# A nanobody against a sigma-70 region 4 protein

The starting design was a 125-residue nanobody (VHH) set against the N-terminal loop and adjoining helix of its target, an RNA polymerase sigma-70 region 4 domain-containing protein from Lactobacillaceae.

Target sequence: MMPNLTYRERMTIQLLRNKRAGLQPSTQQAIANKFGLSKMYVSSIVAEKQHGKKSDEWRKKFVAYAGME

Starting design: QLQLQESGPGLVKPSETLSLTCTVSGGSVSDDIILLGWIRQPPGKGLEWIGHILVGALTRYNPSLENRVTISVDTSKNQFSLKLSSVTAADTAVYYCARVDLWRSSSVSVNFDYRGQGTLVTVSS

All structures described here were predicted by computer, and the outcomes were calculated from their interfaces rather than measured. Numbering is sequential along each chain and follows no antibody scheme. Among the residues named, those numbered 21 or below are the target's and the rest are the binder's.

The binder held the target's loop through backbone hydrogen bonds, pairing framework L47 with M1, and CDR3 residues V110 and V108 with P3 and L5. Binder I39, W49 and F112 added nonpolar surface around M2 and P3. CDR2 met the near end of the helix, where H52 and R60 bonded to target E9 and L54 rested on T12 and I13. Farther along, CDR1 residues D32 and I33 joined CDR3 residues L102 and W103 around target L16, R17 and R20.

Each variant was compared with the working design, meaning the best design up to that point.

## CDR2 along the helix

For this binder, A57I was predicted to be binding-neutral. The CDR2 alanine had only grazed target T12. Isoleucine reached L16, but binder L54 lost its contact with T12, so one nonpolar contact may simply have replaced another. The substitution was not kept.

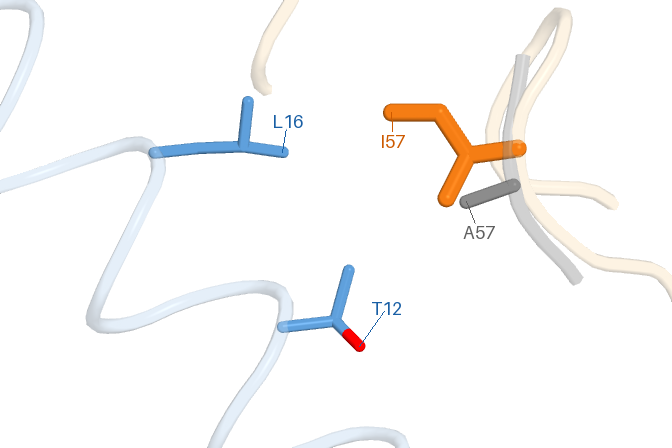
A57I near target T12 and L16, with the old side chain in gray, the new one in orange and target residues in blue. Each close-up shows one of several predicted models, with close polar atoms joined by dashes; the discussion ignores those that don't recur across predictions.

Consider L54Y in CDR2 with S107T in CDR3. The pair hurt predicted binding and was set aside. Leucine had covered target T12 and I13, whereas tyrosine lay against E9 and T12. Position 107 merely brushed L5 with either residue. Uncovering the hydrophobic I13 was a plausible cost, although the two substitutions were not separated.

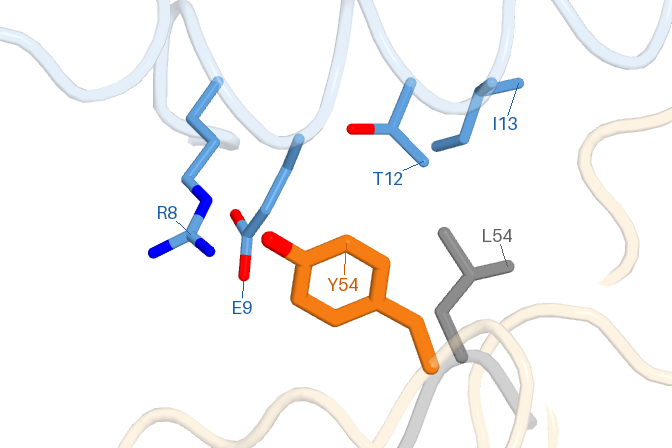
L54Y beside target R8, E9, T12 and I13.

Carrying L58I and R60I in CDR2, the binder was expected to bind about as before, and neither was retained. Isoleucine 58 preserved the packing on target R8 and E9. Isoleucine 60 gave up arginine's salt bridge to E9, its hydrogen bond to the N4 backbone and its contact with T6. New interactions, from binder H52 to P3 and from the W103 backbone to R17, may have compensated.

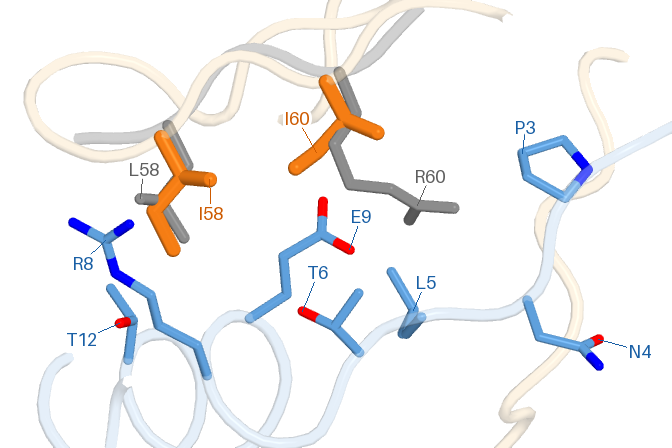
R60I and L58I with target N4, T6, R8 and E9 among the surrounding residues.

## CDR1 and the far end of the helix

Following I33D in CDR1 and L102D in CDR3, the modelled binder bound more weakly. I33 had lain across target L16, R17 and R20, while L102 had touched I13 and hydrogen-bonded through its backbone to R17. Neither aspartate found a lasting partner, and binder W103 came away from R20. Short, charged side chains were probably poor cover for this partly nonpolar surface, despite the arginines nearby. The pair was dropped.

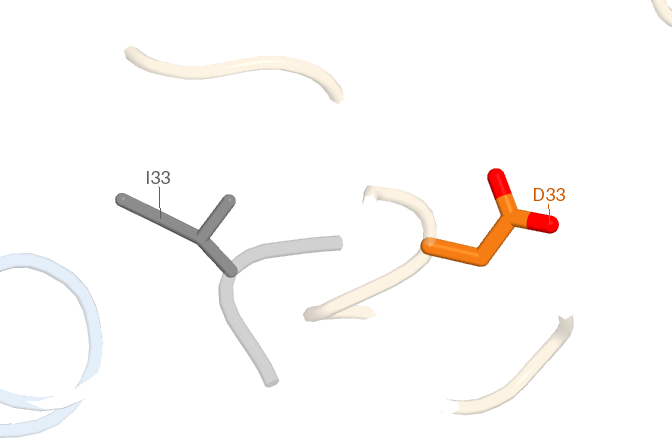
I33D, with the old binder laid onto the new pose and no target residue close enough to be drawn.

As a variant of the working design, I33D with S109T was predicted to be an about equally effective binder, and it was not adopted. This time aspartate exchanged the isoleucine's packing for a salt bridge with target R20. In CDR3, threonine hydrogen-bonded to N4, which serine had only skimmed, while binder L58 lost contact with E9. Aspartate at 33 was thus tolerable in this company, suggesting that the preceding loss had involved L102D, alone or in combination.

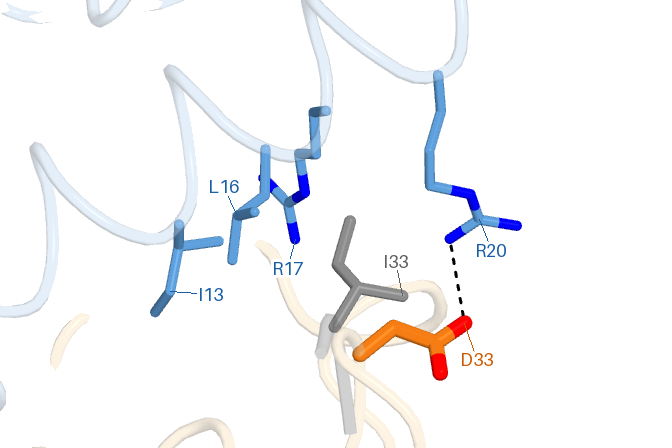
I33D facing target I13, L16, R17 and R20.

For this binder, I33N made little difference to computed binding and was left behind. Asparagine replaced the packing on target L16, R17 and R20 with a hydrogen bond to R20. A polar residue appeared acceptable here when it engaged that arginine favorably.

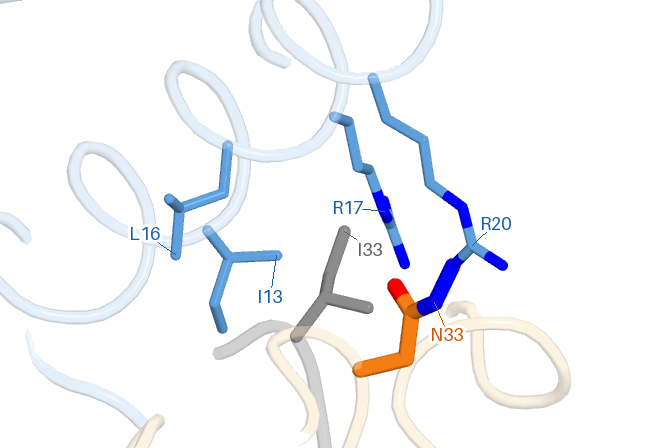
I33N facing target I13, L16, R17 and R20.

## CDR3 and its neighboring loops

Next came S107E in CDR3. It left predicted binding essentially unchanged and was not kept. Like serine, glutamate made only glancing contact with target L5, and its charge found no partner on the target.

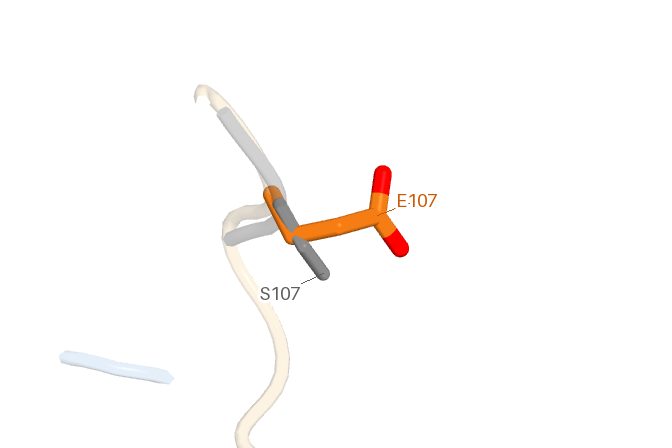
S107E, with no target residue close enough to be drawn.

With D31G in CDR1 and L54E in CDR2, the binder was expected to bind less readily. D31 had been at the fringe of target R20, and glycine made no lasting contact. Glutamate 54 stayed on T12 but left I13, and binder L58 lost its packing on R8 and E9. A carboxylate close to the acidic E9 may have unsettled CDR2, though a contribution from glycine could not be excluded. Both were discarded.

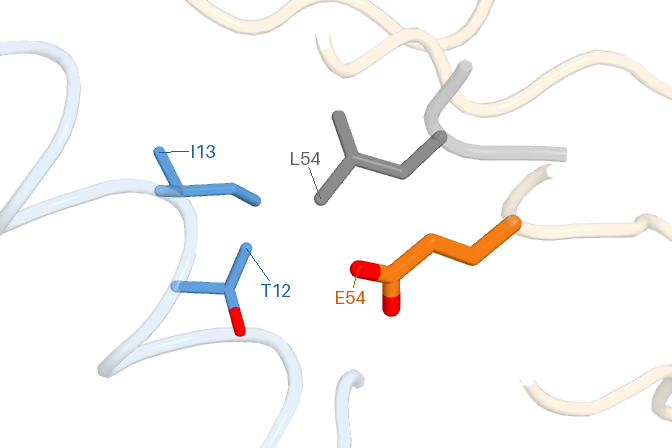
L54E beside target T12 and I13.

Following S107W, the modelled binder bound about as strongly as before. Where serine had scarcely reached target L5, tryptophan spread over L5, R10, I13, Q14 and R17. The contacts did not explain why so much added packing brought no gain, and serine stayed.

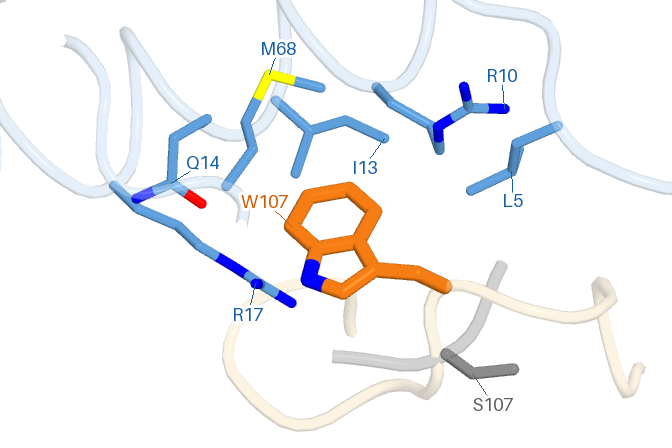
S107W among target L5, R10, I13, Q14 and R17.

As a variant of the working design, V100W was predicted to be a far stronger binder. This CDR3 valine had made no lasting contact with the target, whereas tryptophan reached L5. Hydrogen bonds also appeared from the binder's W103 backbone to R17 and from S109 to N4. The large ring probably filled space that valine could not span, and it may have steadied CDR3 against both loop and helix. V100W entered the working design.

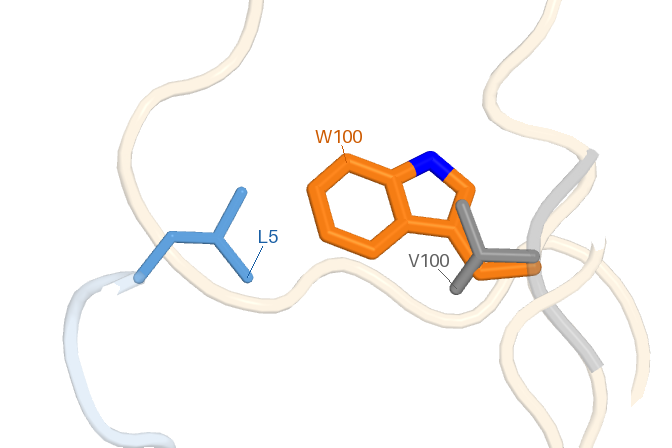
V100W beside target L5.

## The helix face and the N-terminal loop

For this binder, now carrying W100, L58I was binding-neutral in the prediction. Both isomers rested on target R8, E9 and T12, so moving the branch point seemed to matter little. Leucine was retained.

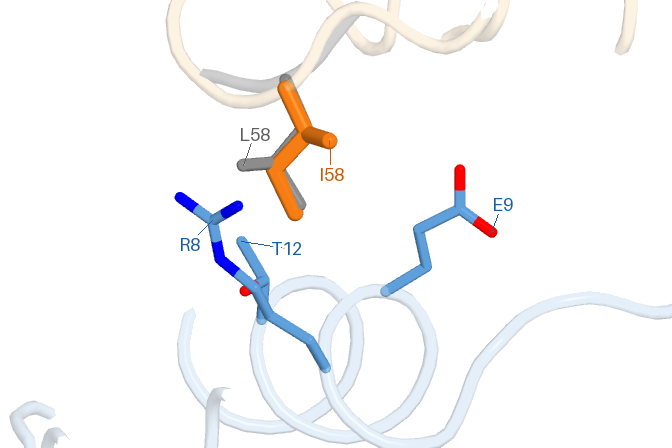
L58I beside target R8, E9 and T12.

Consider I33R in CDR1. It hurt predicted binding severely and was rejected. Isoleucine's packing on target L16 and R17 gave way to a positive charge close to R20. Binder W103 lost its backbone hydrogen bond to R17 and L58 left E9, although D32 gained contact with L16 and L54 with E9. Because aspartate and asparagine had been tolerated at 33, repulsion was a likelier cause than lost packing alone.

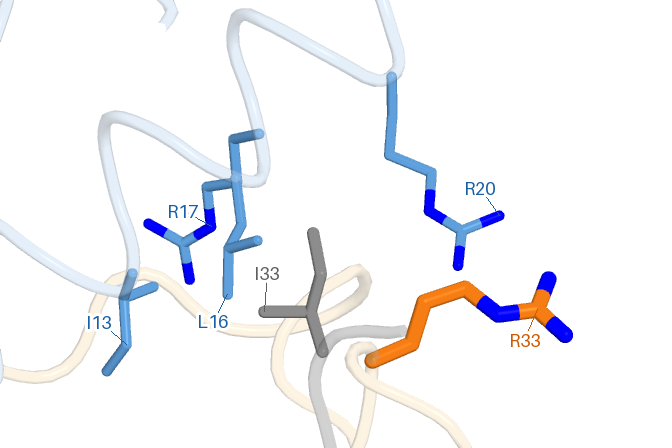
I33R facing target I13, L16, R17 and R20.

Given I33L and S109E, the binder was expected to bind more readily. Leucine kept the contacts with target L16 and R17 and extended them to I13 and R20. Glutamate 109 traded serine's hydrogen bond to N4 for packing against M2, while binder V108 settled against N4. A closer fit on the helix, the loop or both could have been responsible, and neither substitution was tested alone. They were carried forward together.

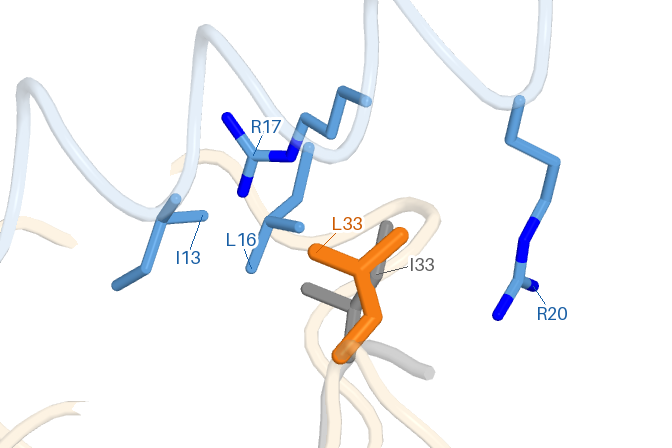
I33L facing target I13, L16, R17 and R20.

Following A57L and E109Y, computed binding was about as strong as before. Leucine 57 lay on target T12 and L16, where alanine had hardly reached T12, but binder L54 lost T12, as it had with A57I. Tyrosine 109 left M2 and only skirted P3, N4 and L5. Binder V110 picked up M2 while V108 released N4. Gains and losses may have cancelled, and the working design stood.

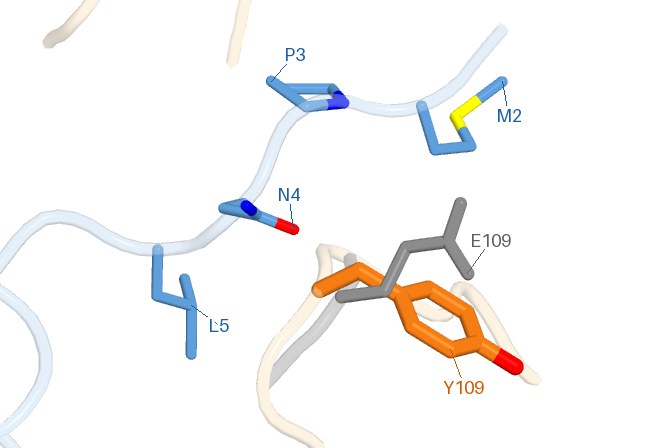
E109Y alongside target M2, P3, N4 and L5.

As a variant of the working design, E109I was a comparably effective binder in the prediction. Isoleucine lay against target M2 as glutamate had, although binder V108 again released N4. The negative charge at 109 therefore seemed dispensable, but with nothing gained, glutamate remained.

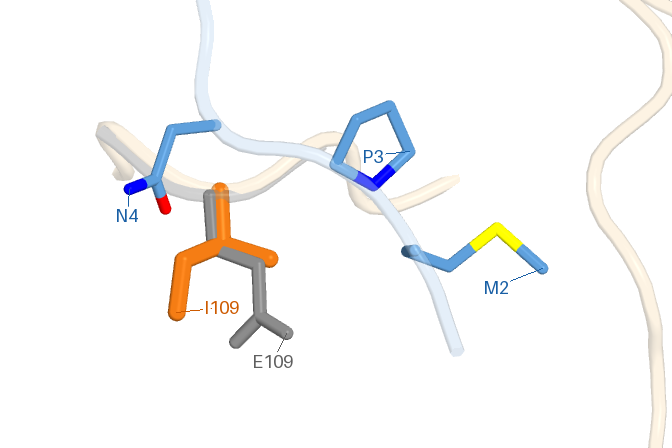
E109I alongside target M2, P3 and N4.

For this binder, W100T with E109K hindered predicted binding, and the pair was not kept. Threonine lost the tryptophan's contact with target L5, and lysine moved off M2 to the margins of P3 and N4. Binder W103 also stopped packing on R17, as did V108 on N4. The result was consistent with the earlier effect of V100W, though lysine may have shared in the cost.

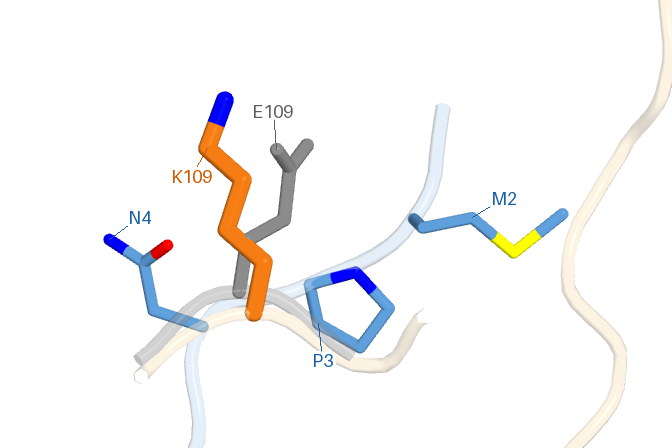
E109K alongside target M2, P3 and N4.

## The near end of the helix and the edge of CDR3

Next came L58F in CDR2. It helped predicted binding. Leucine had rested on target R8 and E9, whereas phenylalanine lay along E9, T12 and I13, and binder L54 relinquished T12. The broad ring probably suited this part of the helix because it could cover the threonine and the hydrophobic I13 together. L58F joined the working design.

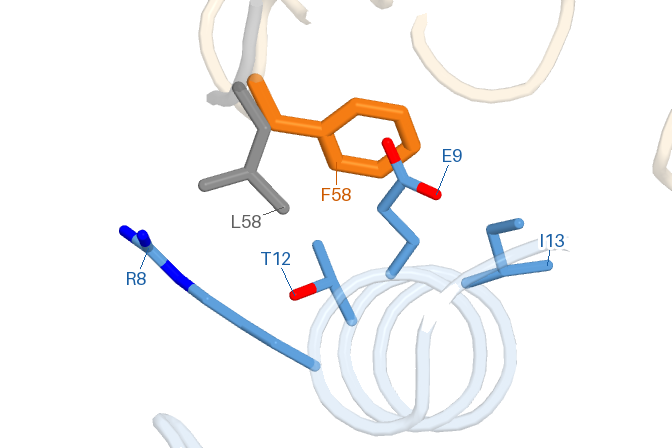
L58F beside target R8, E9, T12 and I13.

Bearing F58D, the binder was expected to bind less readily. Aspartate formed a salt bridge with target R8 but abandoned E9, T12 and I13. Binder L54 moved onto E9 and I13, while D31 lost its salt bridge to R20, W103 its contact with A21 and V110 its contact with L5. The new ion pair apparently could not repay these losses, and phenylalanine stayed.

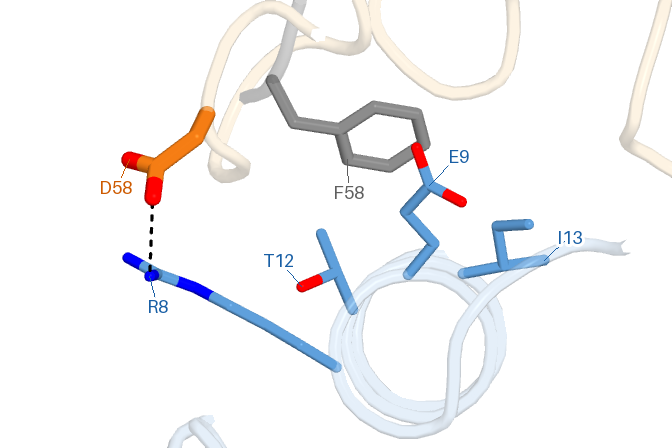
F58D beside target R8, E9, T12 and I13.

Following S107N, the modelled binder bound much as before, and serine was retained. Asparagine, like serine, only brushed target L5, in keeping with the indifference of this CDR3 position to glutamate and tryptophan.

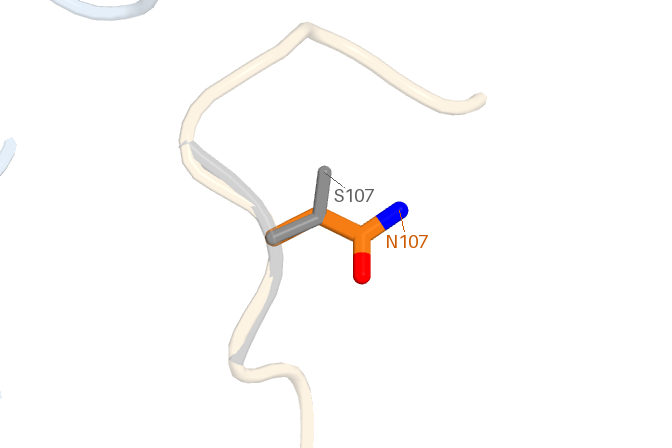
S107N, with no target residue close enough to be drawn.

## The interface as a whole

The best design overall carried I33L, L58F, V100W and S109E. Its predicted binding was far better than that of the starting design, and its interface was modelled with confidence.

Final design: QLQLQESGPGLVKPSETLSLTCTVSGGSVSDDLILLGWIRQPPGKGLEWIGHILVGAFTRYNPSLENRVTISVDTSKNQFSLKLSSVTAADTAVYYCARWDLWRSSSVEVNFDYRGQGTLVTVSS

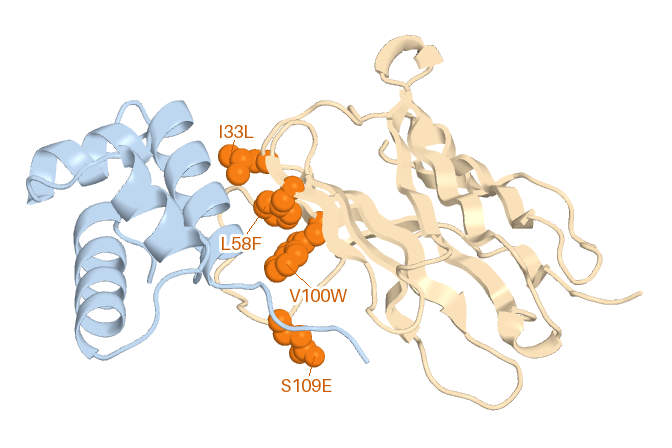
The whole final complex, with the target in pale blue, the binder in pale orange and the side chains that differ from the start as orange spheres.

At the target's N-terminal loop, the predictions favored backbone pairing supported by hydrophobic side chains. Binder L47, V108 and V110 supplied the hydrogen bonds, and I39, W49 and F112 surrounded M2. The clearest preference was for a large aromatic residue at 100, where tryptophan reached L5. Position 109 accepted either glutamate or isoleucine against M2.

Along the helix, they favored nonpolar cover flanked by complementary charges. An aromatic ring at 58 covered T12 and I13, leucine at 33 lay on L16, R17 and R20, and L102 and W103 continued the packing from I13 to A21. Binder D31 and D32 paired with R20, while H52 and R60 met E9, although R60 was replaceable in the one variant that changed it.

The predictions argued most strongly against a positive charge at 33, beside target R20, and they also disfavored aspartate at 58. Variants with tyrosine or glutamate at 54, aspartate at 102, or threonine at 100 with lysine at 109 fared worse too, though only as paired substitutions. Larger side chains at 57 and 107 brought no predicted benefit, even when they touched more of the target.